The target is a bacterial STAS/SEC14 domain-containing protein.

Target sequence: MTTVRVETEISFDKLLKAVEQLSQNDLEQLMNQVLALQARHKAPSLPKDESDLMLKISQGLPSETRKRLGKLVARRQEEKLTPEEHQELLRLTDLLEKSDAERMKHISELARIRGVSIEVLMEELGISQCAHA

Starting nanobody, numbered sequentially: EVQLVESGGGLVQAGGFLRLSCELRGSTVDKYSMAWFRQAPGKEREFVAGMNPYGGTAEFVKGRFTISRDNAKSTVYLQMSSLKPEDTAIYFCARGTKGWLGGGPDYYPYWGRGTQVTVSS

Backbone model:
Amino acid sequence: MTTVRVETEISFDKLLKAVEQLSQNDLEQLMNQVLALQARHKAPSLPKDESDLMLKISQGLPSETRKRLGKLVARRQEEKLTPEEHQELLRLTDLLEKSDAERMKHISELARIRGVSIEVLMEELGISQCAHA
Amino acid sequence: EVQLVESGGGLVQAGGFLRLSCELRGSTVDKYSMAWFRQAPGKEREFVAGMNPYGGTAEFVKGRFTISRDNAKSTVYLQMSSLKPEDTAIYFCARGTKGWLGGGPDYYPYWGRGTQVTVSS
């Protein structure tokens, strides 16, 4: 599909109302992108190792990969999964688990540097509570 | 292969109590994010409660639902109190990854088949 760029002004209130319409999956993705923006904005005022860790923590699986995984999970629950899709599901599940393990390594290291527990750091970063939607 | 088996659903009167159980087979519960979701007819699954291995918990239902776990039995619980007809839904248990507590269903590769909770007025 060809895209067309249209410039428009939107108030912050309209932006918030639009955000309220997002699915929980999309809200999670938005929160990760906000974390990445904050990491970039704070990088000049943070020690280099901390800013590097914050950027790494904000990264995750591409959204298309997560959406594909979600579709395969749903198809498995409907008992419609082909053998090929089953192998794809296993591969994508492994990728998700590896990606999360890397994020948790970075979170653990940042917590150590800041002298706080992992739980406290996740609360400070706003990433322990995706359930706020 | 990891299997999640929910139980404890049923019919209950408004204001009542119910405890749902989720037994994990082929997995432990203590090192993974665990969550309960619910789905009413015609609606998308919504996050109800979750916990991560670091002591963090989250509840969406204003303090009426409490998640807990029994590591020895590889079981996660959802204690439901002050039930309302609007809580009527199929409740699903899900296992995520090794520490990330997410409210989005796409972050959970493992799901149970669900257990029905019906709250009569």

All structures and effects described here come from computational prediction, not from measurement.

## Mutant 1

Q: Does A58T/G104L/Y107D improve the binder's recognition of the target?

A: No, predicted recognition worsens. In the starting binder, Tyr107 in CDR3 lies against target Glu28 and Arg66 and hydrogen-bonds to the arginine, while Ala58 and Gly104 only graze the target. The mutant cannot be placed reliably, and no single mutation can be blamed.

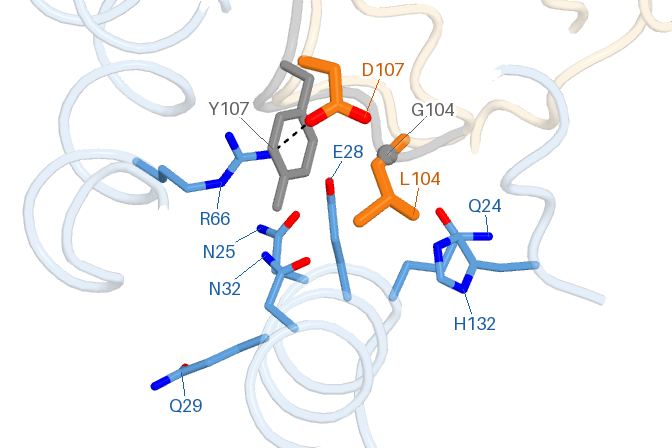
Y107D and G104L near target Asn25, Glu28 and Arg66, with old side chains gray, new ones orange and target residues blue. Each close-up shows one of several predicted models, with close polar atoms joined by dashes; some don't hold up in repeat predictions, and the text doesn't count them.

## Mutant 2

Q: How would T97S/G102R/D106E affect complex formation?

A: Complex formation is predicted to be strongly disfavoured. In the binder's CDR3, Thr97 hydrogen-bonds to target Asp100, and Asp106 to target Asn25. Serine drops a methyl group and glutamate lengthens the acid, either of which could upset the fit, but no dependable model emerges to check.

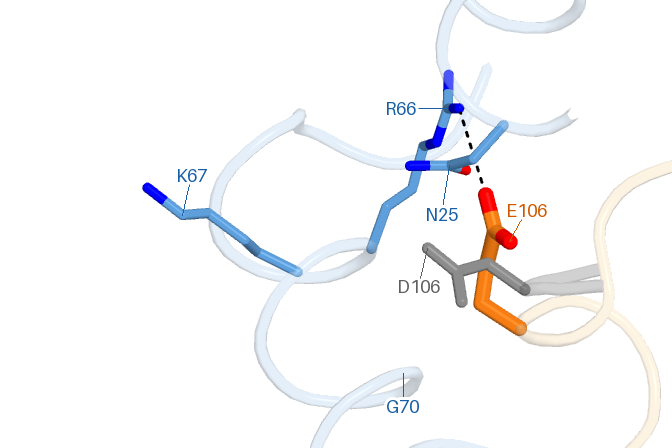
D106E beside target Asn25 and Arg66.

## Mutant 3

Q: How does T97A/G102P/G103L change binding?

A: It severely erodes predicted binding, leaving the binder's placement uncertain. Alanine lacks the hydroxyl that Thr97 offers target Asp100. Replacing two glycines may also stiffen CDR3, where the Gly103 backbone hydrogen-bonds to target Glu28.

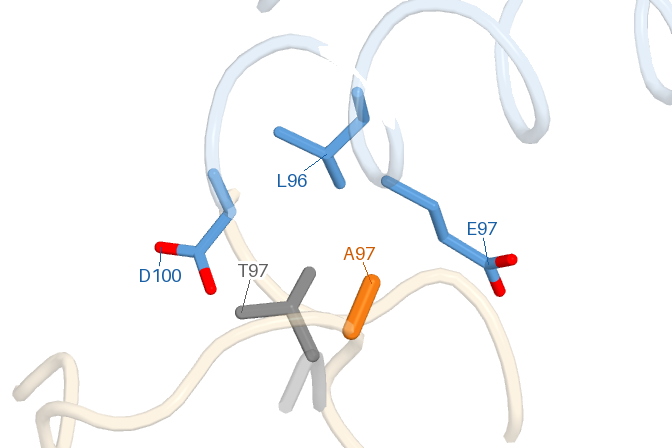
T97A overlaid on the earlier pose, by target Leu96, Glu97 and Asp100.

## Mutant 4

Q: Is binding worse or better with G56Y?

A: Better, by prediction. Binder Gly56 in CDR2 hardly reaches target Glu119, whereas tyrosine rests against Glu119, Met122 and Glu123. Its ring probably covers helix surface that glycine left bare. Elsewhere, binder Trp100 gains contact with target Asp100, and binder Trp111 leaves target Val73. This becomes the best design so far.

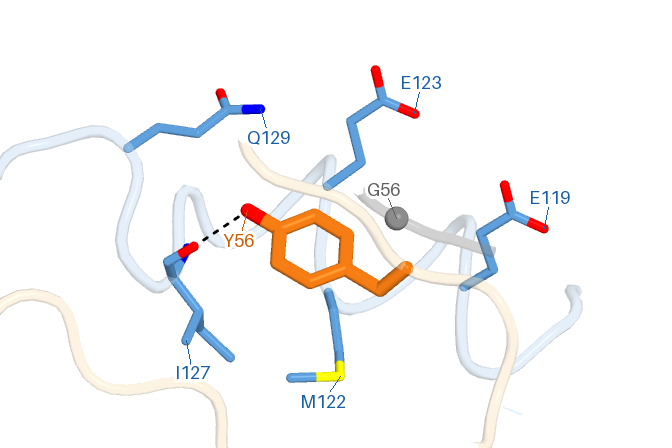
G56Y with target Glu119, Met122 and Glu123.

## Mutant 5

Q: What does Y107D do to affinity?

A: It lowers predicted affinity. In the best design so far, Tyr107 contacts target Glu28 and Arg66 and hydrogen-bonds to target Asn32. Aspartate forms a salt bridge with Arg66, which apparently does not repay the loss of the ring and its hydrogen bond.

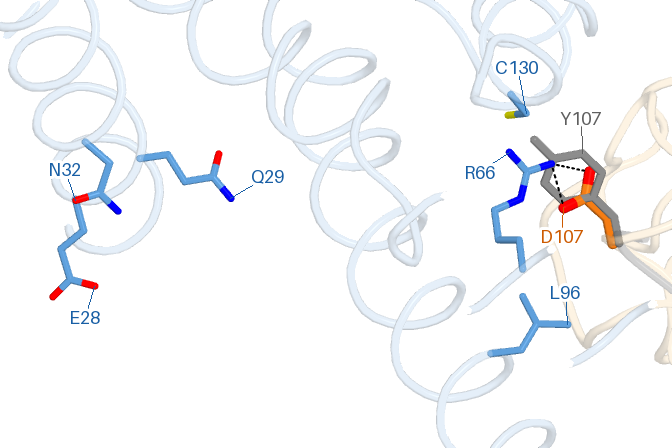
Y107D among target Glu28, Asn32 and Arg66.

## Mutant 6

Q: Suppose T57K/K98Y/Y110D were introduced. What would happen to binding?

A: It is expected to weaken greatly. Binder Thr57 has no lasting contact, Lys98 brushes target Glu97, and Tyr110 skims target Arg76 and Thr93. These sparse contacts do not explain why the mutant finds no convincing position.

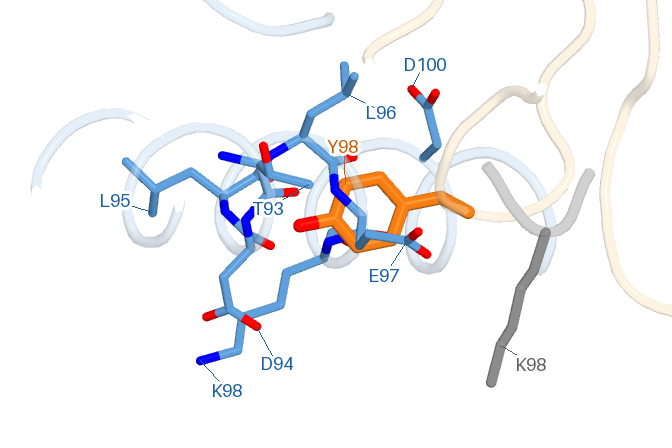
K98Y overlaid on the earlier pose, near target Glu97 and Asp100.

## Mutant 7

Q: Does G99V/L101V/Y110R improve recognition?

A: No, predicted recognition is far poorer, with no reliable arrangement. All three CDR3 residues originally touch the target only lightly. The branched valines might distort the loop around binder Trp100, and the new arginine could repel target Arg76.

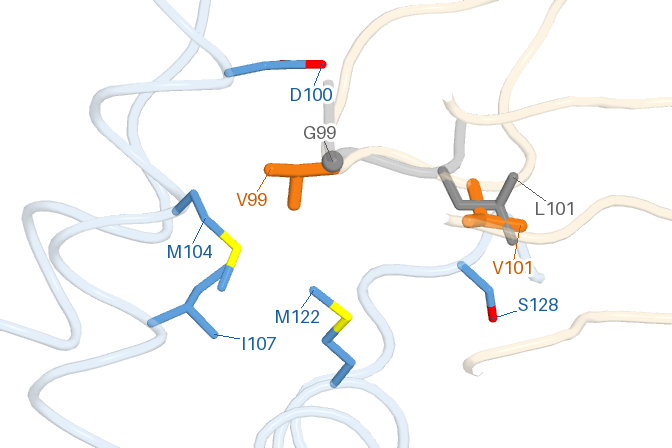
G99V and L101V near target Met104, Met122 and Ser128.

## Mutant 8

Q: What is the outcome of Y54W/W100I/P105H for complex formation?

A: The complex is predicted to be heavily disfavoured and cannot be modelled with confidence. Binder Tyr54 sits against target Met104 and Ile118, and binder Trp100 against target Asp100, Arg103, Ile107 and Ile127. Isoleucine probably cannot cover the same area, although the other mutations may contribute.

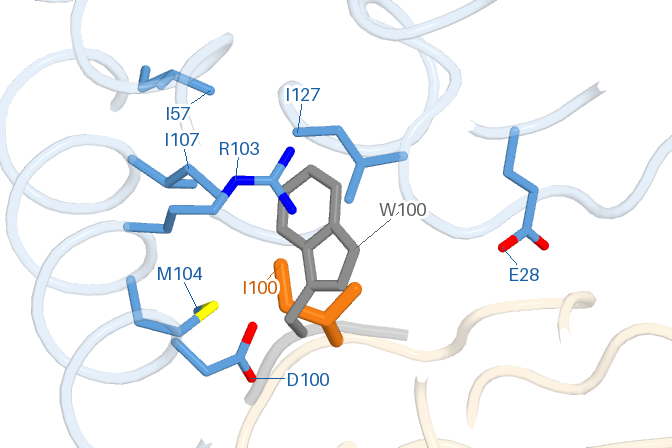
W100I amid target Arg103, Met104, Ile107 and Ile127.

## Mutant 9

Q: How does A58T/G104L/Y107D change binding now that the binder carries Tyr56?

A: It boosts predicted binding. Binder Leu104 leans on target Glu28, replacing a backbone hydrogen bond, and binder Asp107 forms a salt bridge with target Arg66. Thr58 remains peripheral, while binder Trp100 gains target Met104.

Y107D alone was unfavourable, so the gain presumably needs one or both companions. The same trio fared worse without Tyr56, which shows that background matters. All three mutations join the best design so far.

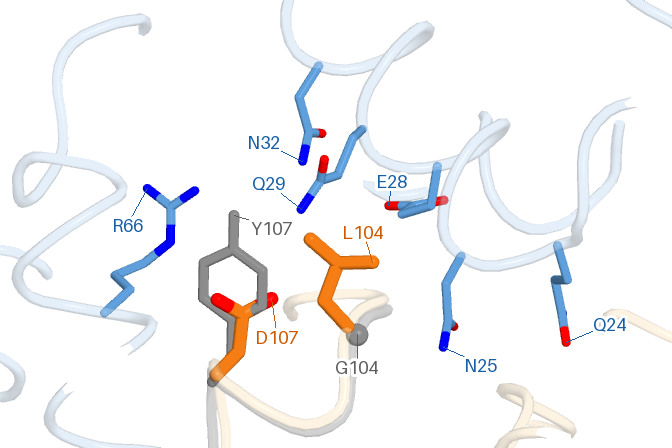
Y107D and G104L beside target Glu28 and Arg66.

## Mutant 10

Q: Is binding worse or better with E59L/K98V/Y110M?

A: Worse, in the prediction. Binder Val98 reaches target Ala101, and position 59 still makes no stable contact. Met110 only brushes target Arg76, where tyrosine sat firmly, and the binder's Pro109 backbone loses its hydrogen bond to that arginine. This loosening may account for the decline.

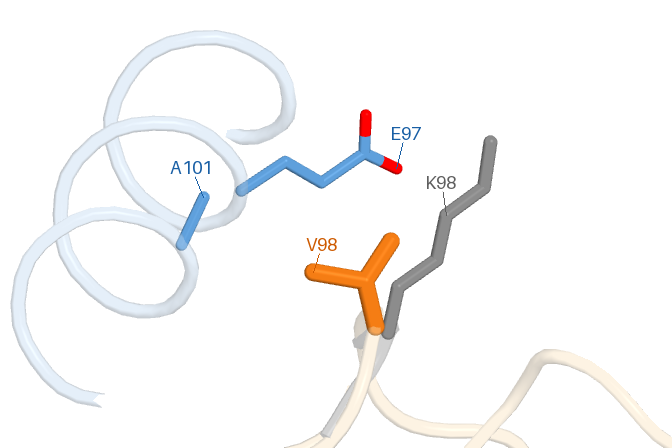
K98V near target Glu97 and Ala101.

## Mutant 11

Q: What does K98Y alone do to affinity?

A: It sharply lowers computed affinity. Binder Lys98 only skims target Glu97 and Met104, while tyrosine presses against Glu97 and Ala101. The added contacts do not explain the drop. Possibly the lysine's positive charge suits this acidic stretch of the target.

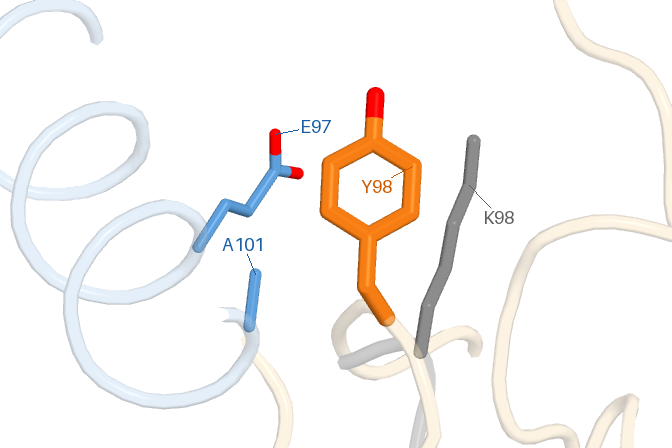
K98Y with target Glu97 and Ala101.

## Mutant 12

Q: Suppose G99I were introduced. How would binding respond?

A: It is predicted to weaken a great deal. Unlike glycine, binder Ile99 lies against target Asp100 and Met104, with a backbone hydrogen bond to Asp100. However, binder Trp100 loses target Met104, and binder Tyr110 loses target Arg76. The bulk seems to displace more useful contacts.

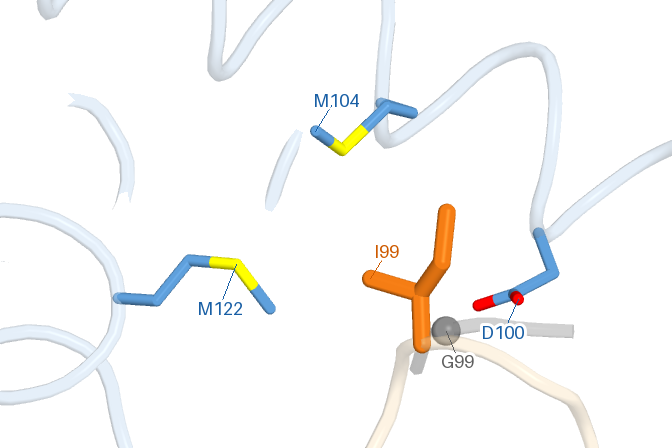
G99I beside target Asp100, Met104 and Met122.

## Mutant 13

Q: Does Y56R improve recognition?

A: No, predicted recognition deteriorates badly, and the binder's position becomes uncertain. Binder Tyr56 covers target Glu119, Met122 and Glu123 and hydrogen-bonds to the target's Ile127 backbone. Arginine might seem suited to the glutamates, but ring packing and that bond appear to matter more than opposite charge.

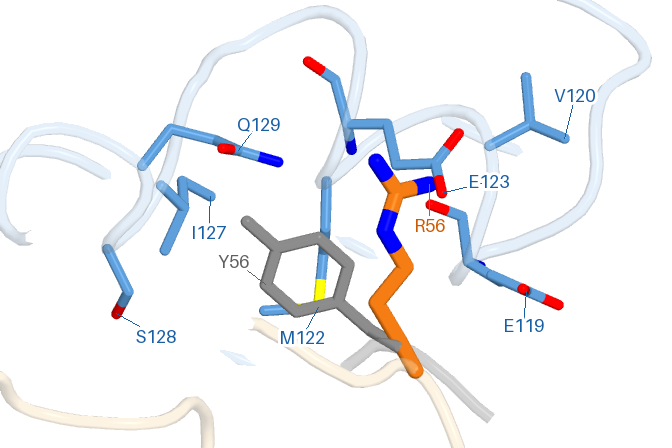
Y56R overlaid on the earlier pose, near target Glu119, Met122 and Glu123.

## Mutant 14

Q: How would T28D/T57I/D106N affect complex formation?

A: Complex formation is predicted to be favoured. Binder positions 28 and 57 make no lasting contact before or after, and Asn106 rests on target Arg66 as aspartate did. Binder Tyr56 gains packing against target Ile127, though binder Asp107 comes close to the like-charged target Glu28. The contacts do not reveal which mutation helps. All three are carried into the best design so far.

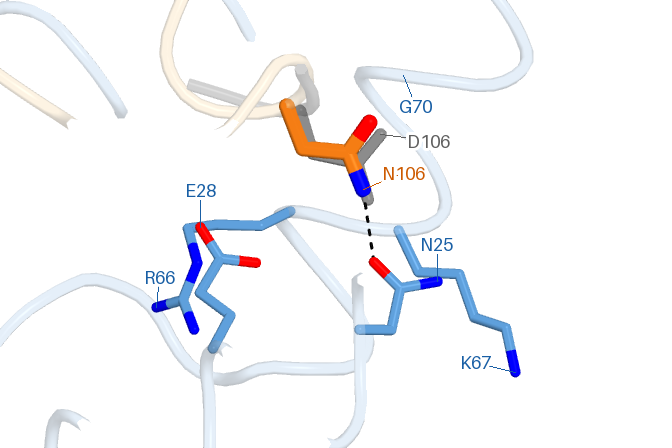
D106N near target Asn25, Glu28 and Arg66.

## Mutant 15

Q: Briefly, how does Y32N/P109R/Y110V change binding?

A: It deeply erodes predicted binding, giving no trustworthy complex. Binder Pro109 fits against target Thr93 and Leu96, and its backbone hydrogen-bonds to target Arg76, on which binder Tyr110 rests. A long cation and a small valine probably suit this patch poorly, though Y32N may also matter.

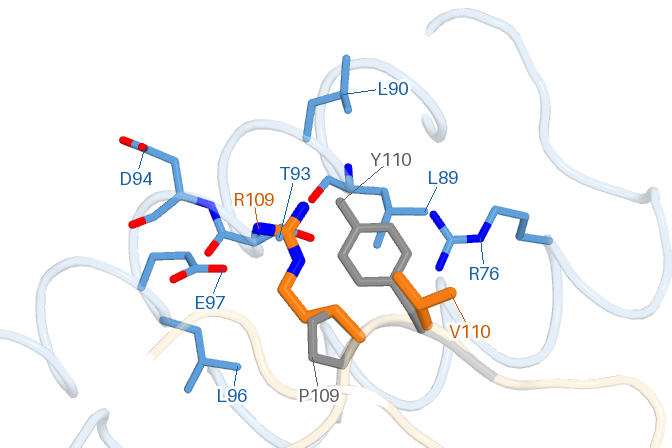
P109R and Y110V overlaid on the earlier pose, by target Arg76, Thr93 and Leu96.

## Mutant 16

Q: Is binding worse or better with Y56G?

A: Much worse, as modelled. Glycine keeps none of the tyrosine's contacts. Binder Trp100 also loses target Ile57 and Met104, and binder Leu101 loses its backbone hydrogen bond to target Ser128. Tyr56 thus seems to steady CDR3's contacts as well as making its own.

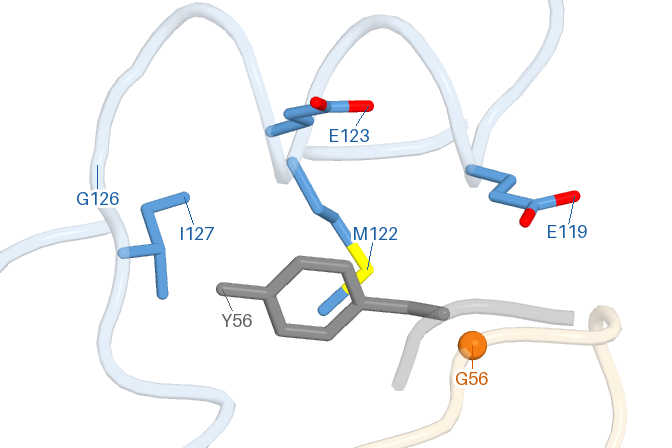
Y56G near target Glu119, Met122, Glu123 and Ile127.

## Mutant 17

Q: What does P53A/T58A/T97A do to affinity?

A: It greatly lowers predicted affinity. Binder Ala97 still touches target Asp100 but loses threonine's hydrogen bond and its packing against target Leu96 and Glu97. The binder shifts, Tyr56 loses its hydrogen bond, and Trp100 leaves target Ile57 and Met104. T97A is a plausible cause, but the two CDR2 mutations could share the blame.

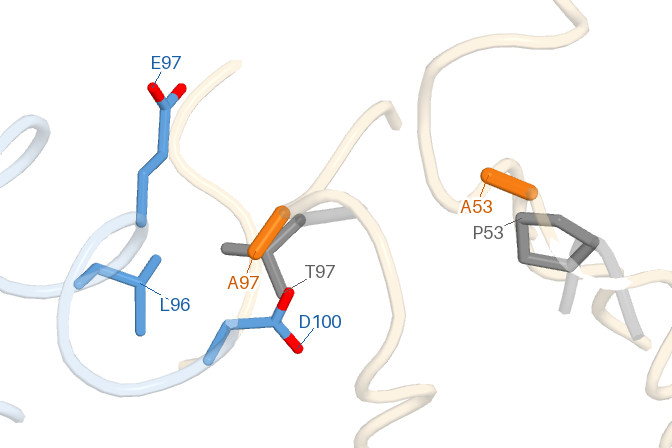
T97A and P53A, with target Leu96, Glu97 and Asp100.

## Mutant 18

Q: Suppose N52S/Y56F/G102R were introduced. What would become of binding?

A: It is expected to weaken drastically, with no dependable placement. Binder Phe56 keeps the ring but lacks a hydroxyl to offer the target's Ile127 backbone. Binder Asn52 and Gly102 had only glancing contacts, yet they change too, so the hydroxyl's value is not isolated.

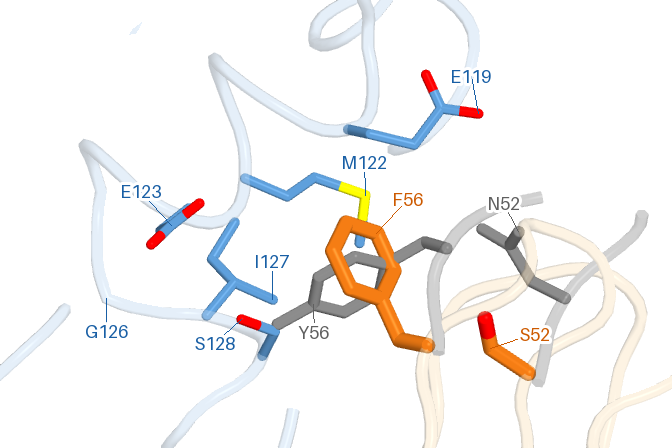
Y56F and N52S near target Met122, Glu123 and Ile127.

## What the predictions favour

The best design overall is mutant 14, which carries T28D/G56Y/T57I/A58T/G104L/D106N/Y107D and is predicted to bind far better than the start.

Final sequence: EVQLVESGGGLVQAGGFLRLSCELRGSDVDKYSMAWFRQAPGKEREFVAGMNPYGYITEFVKGRFTISRDNAKSTVYLQMSSLKPEDTAIYFCARGTKGWLGGLPNDYPYWGRGTQVTVSS

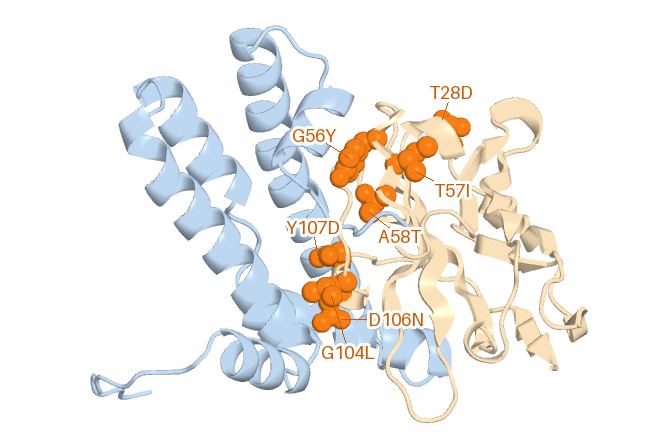
The final complex, with the target pale blue, the binder pale orange and side chains that differ from the start as orange spheres.

The clearest preference is for tyrosine at binder position 56, lying on target Glu119, Met122 and Glu123 and hydrogen-bonding to the Ile127 backbone. The modelled interface also relies on binder Trp100 spread over target Ile57, Met104, Ile107 and Ile127, and binder Tyr54 on target Met104 and Ile118. Binder Arg95 supplies a positive charge for target Glu97, and binder Thr97 a hydroxyl for target Asp100. Binder Pro109 and Tyr110 hold the patch around target Arg76. Support for keeping these residues comes only from contacts and combined mutations.

Near target Glu28 and Arg66, the predictions favour binder Leu104, Asn106 and Asp107 in the company of the other retained mutations, though Y107D alone scores worse. They argue against glycine or arginine at binder position 56, tyrosine at 98 and isoleucine at 99. Avoid judging a mutation by its new contacts alone, because it may cost the binder better ones elsewhere.